The target is a PH domain-containing protein from Clostridium.

Target sequence: MEGVELINEMPKATIKTNGIGGSHYSIGYFKLEGYGNTPIYIYRNSSPYLKIKLKDTYVFINGEKPDITKEYYGEIKEAIKR

Starting nanobody, numbered sequentially rather than by an antibody scheme: QVQLVQSGGGLVQAGGSLRLSCAASVRDILILNAGWYRQAPGKQRELVADISLFRKINYADSGKGRFTISRDNAKNTVYLQMNRLKPEDTAVYYCHASFVYGGFEEAWGQGTQVTVSS

This is the structural model for those sequences.
């Protein structure tokens, strides 16, 4: 992993949806403004989110609750520092 | 292609312990869900334990209380600590993971033999 950011809002998804979109979460590939077709694993009603930079892609994830997301942010941030 | 490289296993006496490891062959990876499965001769492959990205854990009854799954996100490695081993635990053990590497993918490890002698 090359980087991680804690963000408060997801980028807007466009009309293309190749993932499972429900009332509470999105999983799969979504075309996002500014990012193109991007892997997502998120609970949409639980801010914040993690924007993770891999070599060839971004991926957006979060946990079901804010505290879970923040805990994982700390873990990834420490892993990147090594 | 990402490979899940297993280590650990081997021959132990009943009551002994083993620690299995499953490491991704690349560093630029996000492991989502991972688990350990086993297959004894003449039996179907069965779940032993799994762990989610957010550390939600499930154990099968066969190893509950004796086996511990864990993950080290910094090393992209998943572990199975097996304690108080019984001859019935003899099987080939496989790790499985879903992950992001360019896109959503999944893989199985190569398998490792665990043999528990009485």
């Amino acid at each position: 992993m090359e980087g991680v950011e804690l963000i408060n809002e997801m980028p807007k998804a466009t009309i293309k949806t190749n993932g499972i979109g429900g009332s509470h979460y999105s999983i799969g590939y979504f075309k996002l403004e500014g990012y193109g077709n991007t892997p997502i694993y998120i609970y949409r009603n639980s801010s914040p989110y993690l924007k993770i930079k891999l070599k060839d892609t971004y991926v957006f994830i979060n946990g079901e609750k804010p505290d879970i997301t923040k805990e994982y942010y700390g873990e990834i941030k420490e892993a990147i520092k090594r | 292609q990402v490979q899940l490289v297993q280590s650990g296993g081997g021959l132990v006496q009943a009551g002994g312990s083993l620690r299995l490891s499953c490491a991704a062959s690349v560093r630029d990876i996000l492991i989502l869900n991972a688990g350990w499965y086993r297959q004894a001769p003449g039996k179907q492959r069965e779940l032993v334990a799994d762990i989610s990205l957010f550390r939600k854990i499930n154990y099968a009854d066969s190893g509950k209380g004796r086996f511990t799954i864990s993950r080290d996100n910094a090393k992209n490695t998943v572990y199975l600590q097996m304690n108080r081993l019984k001859p019935e635990d003899t099987a080939v053990y496989y790790c499985h993971a879903s992950f992001v590497y360019g896109g959503f993918e999944e893989a199985w490890g190569q398998g490792t033999q665990v043999t528990v002698s009485s």

All the structures and outcomes here are computed predictions, and none has been measured.

## Round 1: F54H

The binder's F54, in CDR2, rests against target N62, G63, I68 and Y72. Changing it to histidine loosens the predicted grip, so the starting design remains the baseline. The variant can't be placed reliably on the target. Presumably the smaller, more polar ring covers this patch less well.

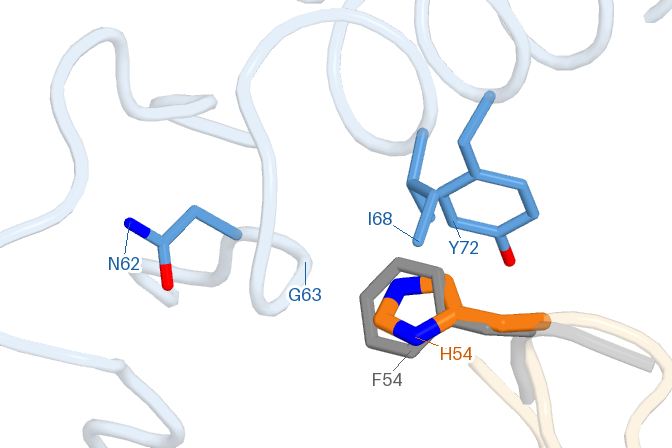
F54H laid onto the earlier pose, with the old side chain gray, the new one orange, and target N62, G63, I68 and Y72 blue. In every panel, a dashed line is a polar contact in that particular model; the text follows the consensus of the predictions, so the two can differ.

## Round 2: G103A

G103 in CDR3 only grazes target Y29. The G103A mutation leaves predicted affinity about where it was and isn't kept. Alanine hardly reaches Y29 either, so its methyl group seems to have little to offer.

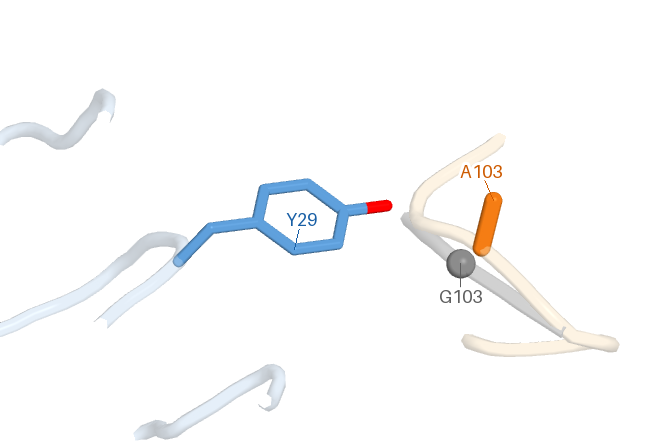
G103A beside target Y29.

## Round 3: F54W

Tryptophan replaces the CDR2 phenylalanine lying against target N62, G63, I68 and Y72. After F54W, the binder is predicted to bind far tighter, and this becomes the baseline.

The indole keeps target G63, reaches Y25, Y41, I42, Y43 and E64, and hydrogen-bonds to the backbone of N62. Nearby, binder L53 gains a backbone hydrogen bond to target Y72, and binder R55 a salt bridge to target E71. The likely advantage is that tryptophan offers this tyrosine-rich patch both a broad aromatic face and a ring NH donor.

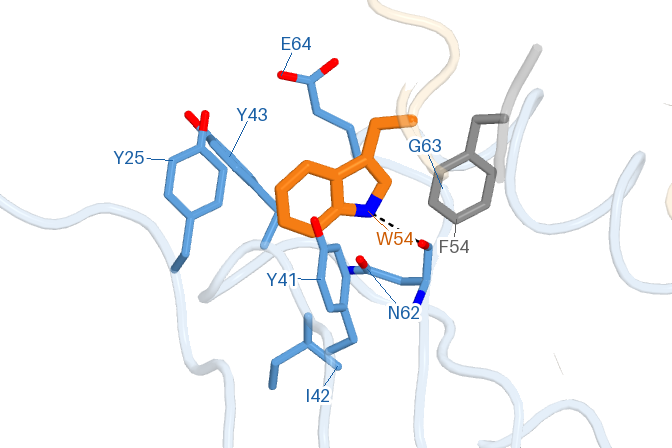
F54W among target Y25, Y41, I42, Y43, N62, G63 and E64.

## Round 4: N33T

N33 in CDR1 hydrogen-bonds to target Y41. For this binder, N33T hinders predicted binding and is dropped. Threonine still makes the bond, so the local contacts don't explain the loss. Its branched shape may disturb the neighbouring loop, where binder W54 loses touch with target E64.

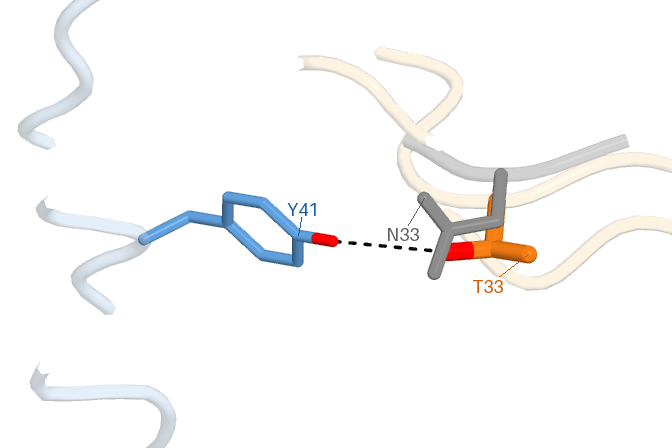
N33T next to target Y41.

## Round 5: W54D

Binder W54 lies against target Y25, Y41 and Y43, among others, and bonds to the N62 backbone. With aspartate there, the modelled grip is greatly loosened, and W54 stays. No dependable pose emerges. A short carboxylate supplies neither the aromatic surface nor the donor, and is probably costly to bury.

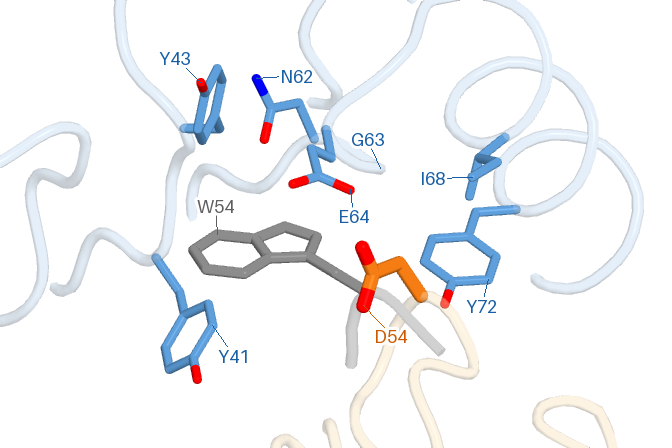
W54D laid onto the earlier pose, with target Y41, Y43, N62, G63, E64, I68 and Y72.

## Round 6: G103R

This edit puts a long, charged side chain on the CDR3 glycine that skims target Y29. G103R has essentially no effect on predicted affinity, and the baseline stands. Arginine also makes only glancing contact. Since alanine behaves similarly, this position probably lies outside the working interface.

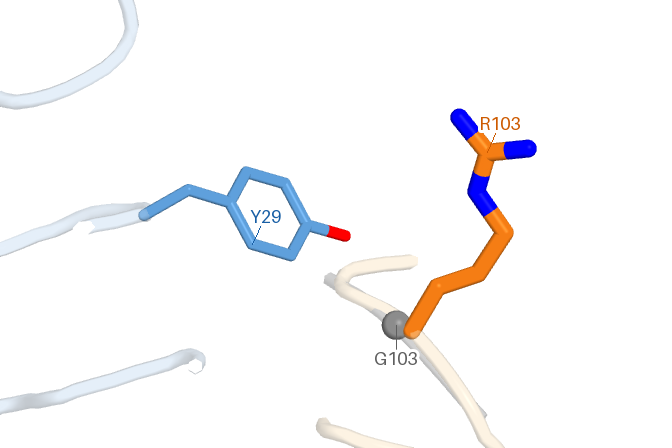
G103R beside target Y29.

## Round 7: N33D+G102S

Binder N33 hydrogen-bonds to target Y41, while G102 in CDR3 just brushes target T57. After N33D+G102S, the binder is expected to bind tighter, and both edits enter the baseline.

D33 keeps the hydrogen bond and now also packs against Y41, and binder V100 picks up target P39. S102 remains marginal. A carboxylate is a good acceptor for a tyrosine hydroxyl, which could explain the gain, but neither edit is tested alone.

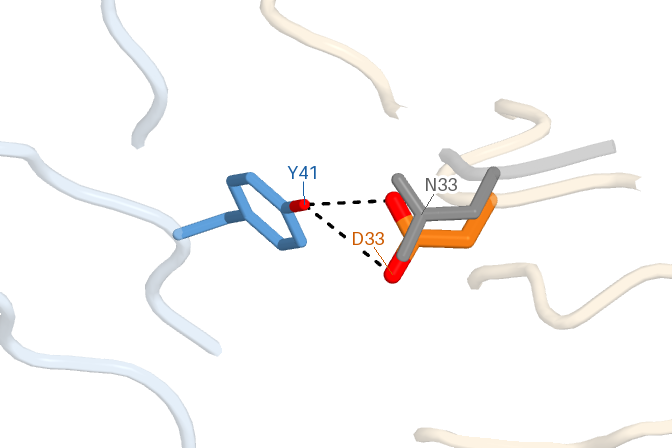
N33D next to target Y41.

## Round 8: V100F

V100 in CDR3 nestles among target P39, L54 and V59. Here V100F severely hinders predicted binding and is discarded. The ring touches target P39, I40, Y41 and V59 but leaves L54, while binder L30 loses target M1 and I52. It looks as though a valine-sized space can't take a ring without disturbing CDR1.

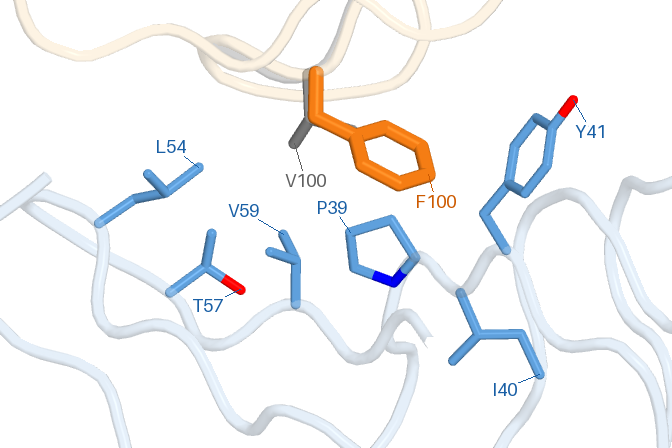
V100F with target P39, I40, Y41, L54, T57 and V59.

## Round 9: L30Y+W54R

L30 in CDR1 contacts target M1, I52, V59 and I61, and binder W54 covers the patch around target Y41 and Y43. With both replaced, the predicted grip loosens, so neither edit is kept.

The binder shifts on the target. Y30 touches target M1, E75 and I76 and hydrogen-bonds to E75, while R54 engages only target Y43. Lost hydrophobic packing at either site could be responsible.

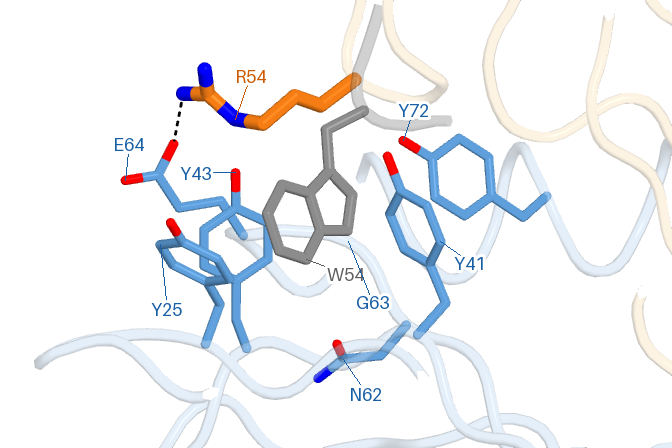
W54R with target Y25, Y41, Y43, N62, G63, E64 and Y72.

## Round 10: R27I+D33Y

In CDR1, R27 shares a backbone-to-backbone hydrogen bond with target M1, and D33 bonds to target Y41. The R27I+D33Y pair badly compromises computed affinity and is dropped. There is no trustworthy pose to inspect. Tyrosine may be too bulky beside Y41, though isoleucine could also alter the loop.

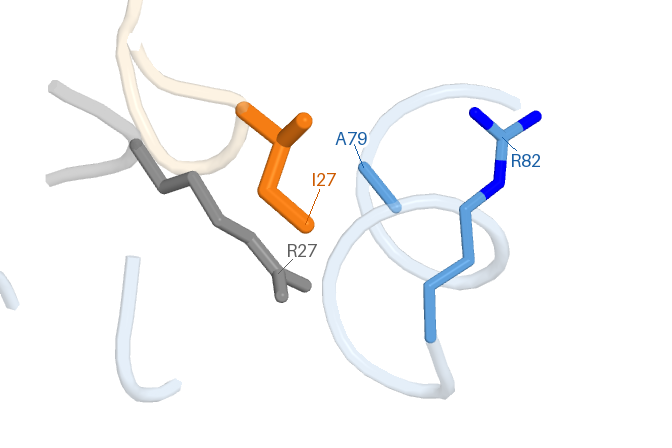
R27I with target A79 and R82.

## Round 11: R55N+F104K

R55 in CDR2 forms salt bridges with target E71 and E75 and a hydrogen bond with Y72. F104 in CDR3 lies on target G28, Y29 and P39, its backbone bonded to Y29. After R55N+F104K, the binder is predicted to bind far more loosely, and the baseline holds.

Both new residues scarcely reach the target, and binder D33 loses its hold on target Y41. Charge pairing and aromatic packing disappear together, so their costs can't be separated.

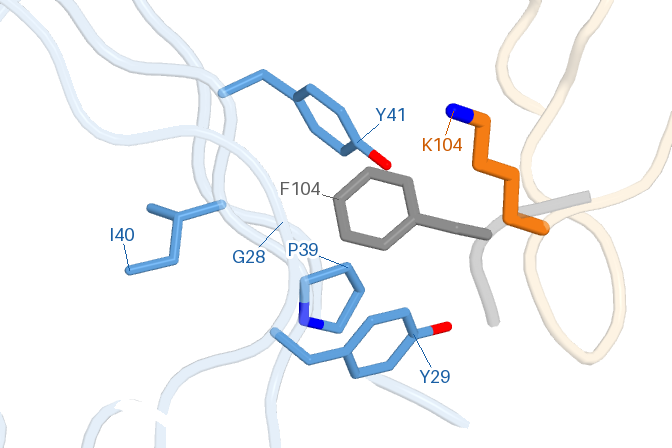
F104K with target G28, Y29, P39, I40 and Y41.

## Round 12: D33W

Binder D33 both bonds to and presses against target Y41. D33W strongly hinders modelled binding, so aspartate stays. The tryptophan finds no stable partner, and binder L53 loses its packing with target Y41 and I61 and its bond to Y72. The indole probably doesn't fit and pushes CDR2 out of place.

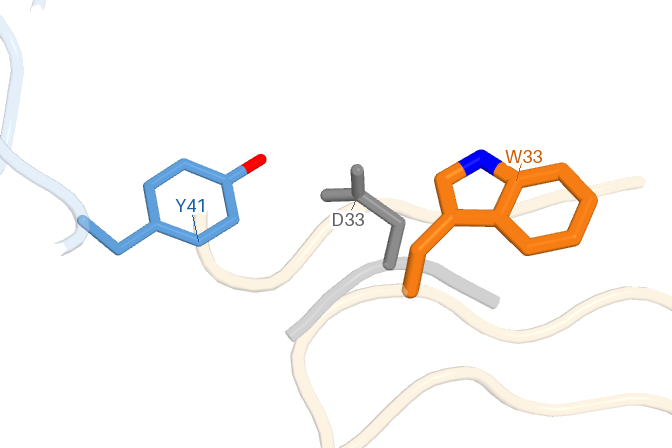
D33W near target Y41.

## Round 13: D33R+L53S

Binder D33 and L53 both touch target Y41, and L53, in CDR2, also meets target I61 and Y72. Changing them to arginine and serine greatly loosens the predicted grip, and neither is carried forward. No reliable pose is found. Arginine may crowd a tight site and serine may leave a hydrophobic gap, but either could dominate.

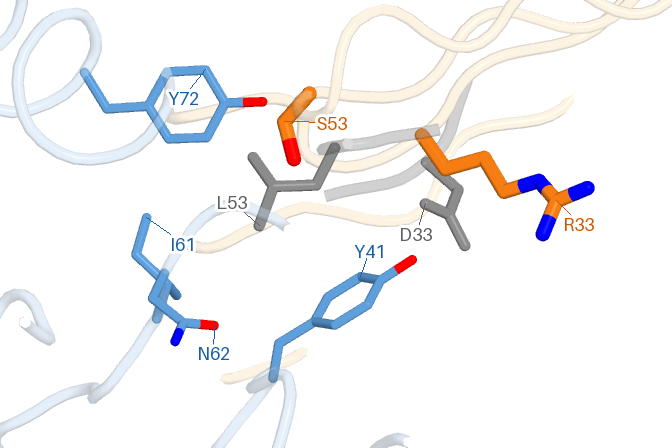
D33R+L53S with target Y41, I61, N62 and Y72.

## Round 14: D33V

Valine is close in size to binder D33, the hydrogen-bond partner of target Y41. The D33V mutation sharply reduces predicted affinity and is set aside.

Valine can't make the bond and hardly meets Y41, while binder W54 and K56 both lose target E64. Taken with threonine and tryptophan, this suggests that position 33 needs a compact polar side chain, preferably without a branch at the beta carbon.

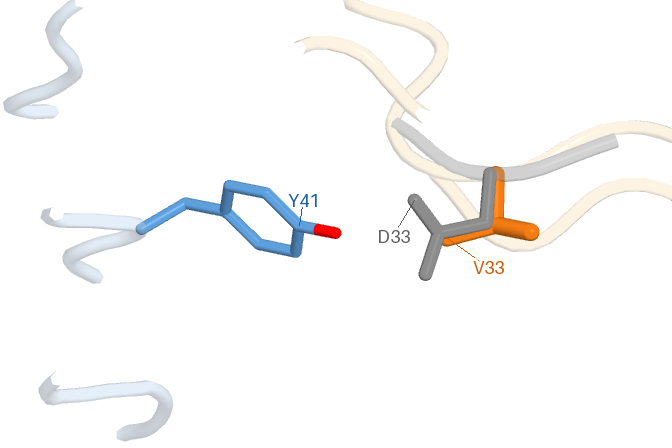
D33V near target Y41.

## Round 15: W54F

This edit restores the starting residue where binder W54 contacts the target's tyrosine cluster and N62 backbone. After W54F, the binder is expected to bind much more loosely, so tryptophan is retained.

Phenylalanine returns to target N62, G63, I68 and Y72. Binder L53 loses its backbone bond to target Y72, and binder R55 its salt bridge to target E71. That mirrors round 3 and suggests that tryptophan also helps seat its CDR2 neighbours.

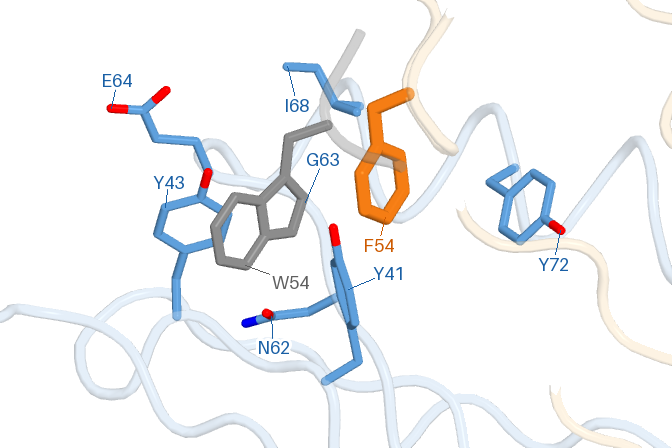
W54F with target Y41, Y43, N62, G63, E64, I68 and Y72.

## Round 16: L53V+W54F

Binder L53 sits against target Y41, I61 and Y72, next to W54 on the tyrosine cluster. For this binder, L53V+W54F hinders predicted binding, and the baseline is unchanged.

V53 keeps I61 and Y72 but misses Y41, and F54 settles on target I61, N62, G63, I68 and Y72. Losing the indole is a plausible cause, given round 15. The drop is milder here, so valine can't be assumed to add harm.

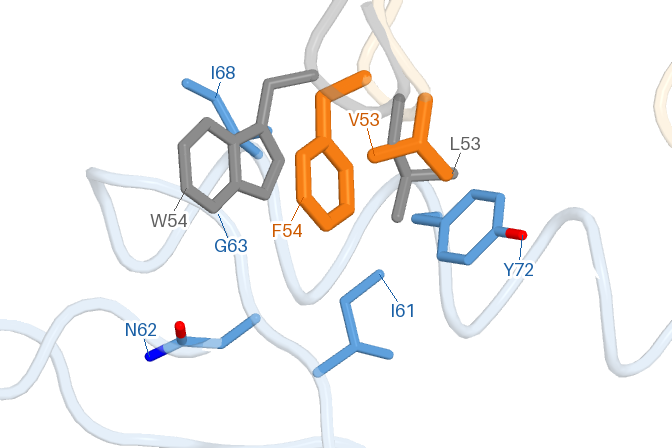
L53V+W54F, with the old binder laid onto the new pose, beside target I61, N62, G63, I68 and Y72.

## Round 17: S102K

S102 in CDR3 makes only passing contact with target T57. With lysine in its place, the computed grip stays about as it was, and serine is kept. Lysine skims target D56 and T57 without forming a salt bridge, probably remaining mostly in solvent.

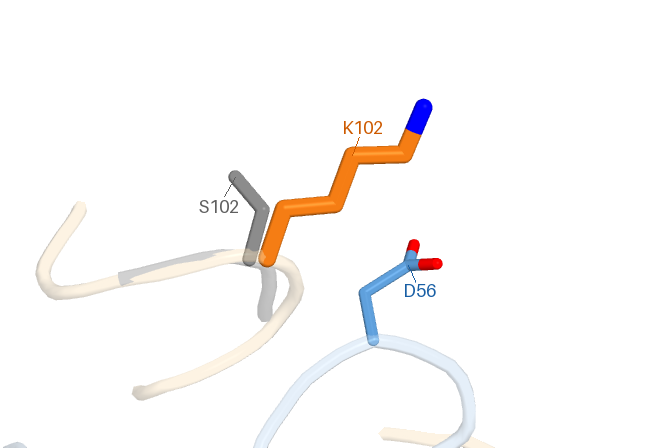
S102K near target D56.

## Round 18: L30F

Binder L30 occupies the hydrophobic patch formed by target M1, I52, V59 and I61. The L30F mutation boosts predicted affinity and joins the baseline.

The ring keeps target M1 and I61 and trades I52 and V59 for the helix residues Y72 and I76. Binder W54 gains target I27 and binder R55 gains target I68, although binder R27 loses its backbone bond to M1. A larger nonpolar side chain seems to bridge strand and helix well. The tyrosine in round 9 came with W54R, so it isn't a clean comparison.

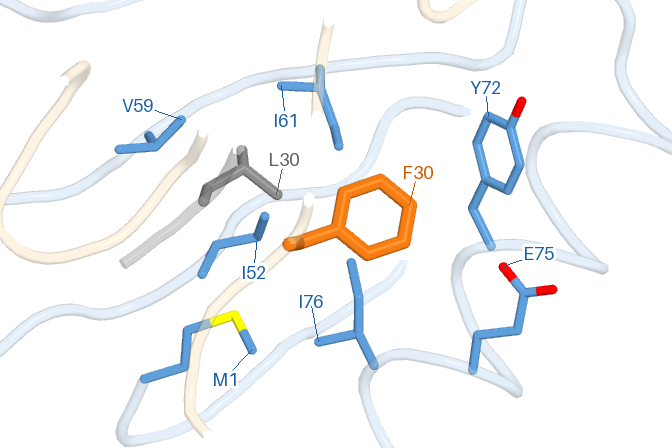
L30F with target M1, I52, V59, I61, Y72, E75 and I76.

## Round 19: L53W

Binder L53 fits among target Y41, I61 and Y72, with a backbone bond to Y72. After L53W, the binder is predicted to bind far more loosely, and leucine stays.

W53 keeps that bond, packs against target I27, Y41 and I42, and bonds to the N62 backbone. These are partners that binder W54 already uses, and W54 now loses target Y43, while binder D28 loses target M1. The adjacent indoles probably compete for one site.

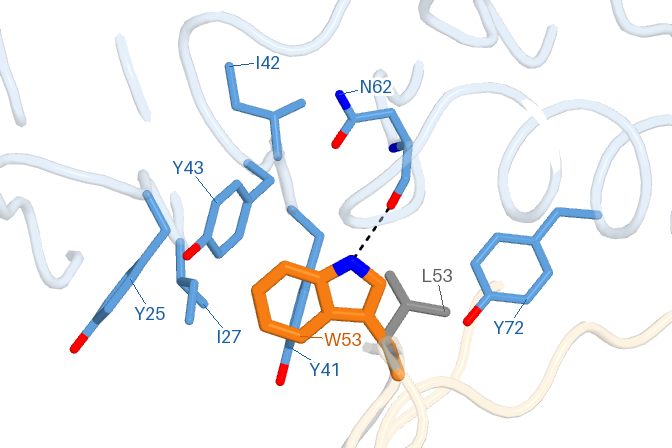
L53W with target Y25, I27, Y41, I42, Y43, N62 and Y72.

## The final design

The best design is the round 18 baseline, L30F+N33D+F54W+G102S, which is predicted to bind far better than the starting nanobody.

Final sequence: QVQLVQSGGGLVQAGGSLRLSCAASVRDIFILDAGWYRQAPGKQRELVADISLWRKINYADSGKGRFTISRDNAKNTVYLQMNRLKPEDTAVYYCHASFVYSGFEEAWGQGTQVTVSS

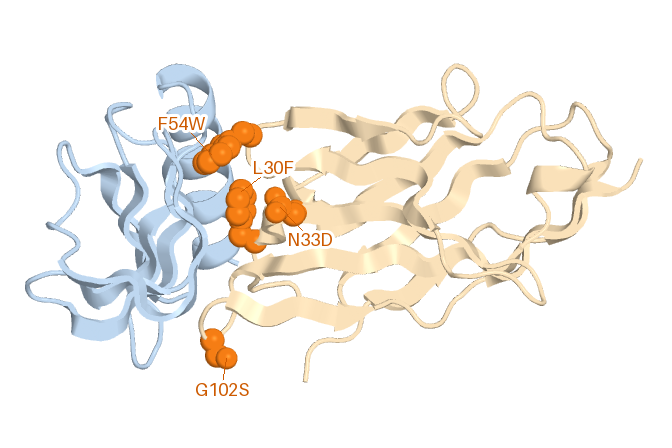
The whole final complex, with the target pale blue, the binder pale orange, and side chains that differ from the start as orange spheres.

## What this target wants

The predictions favor a binder that covers the aromatic and hydrophobic surface around target Y41, I61 and Y72. The clearest preference is tryptophan at binder position 54, where it reaches the tyrosine cluster and bonds to the target's N62 backbone. Phenylalanine is favored over leucine at binder position 30. Position 33 does best with a short polar partner for target Y41, either asparagine or the aspartate that arrived together with G102S.

Moderate aliphatic side chains suit binder positions 53 and 100. The final model also uses binder R55 and K56 to pair with target E71 and E64, and binder F104 to cover the area around target G28 and P39. These look worth keeping, though none is edited alone. Binder positions 102 and 103 appear tolerant, with little to gain from the single edits tried.

The predictions argue against smaller or charged replacements for binder W54, against bulky or beta-branched residues at 33, and against giving up R55 and F104 together. They favor extra bulk only where there seems to be room: a larger aromatic side chain helps modelled binding at 30 and 54, but costs a great deal at 33, 53 and 100.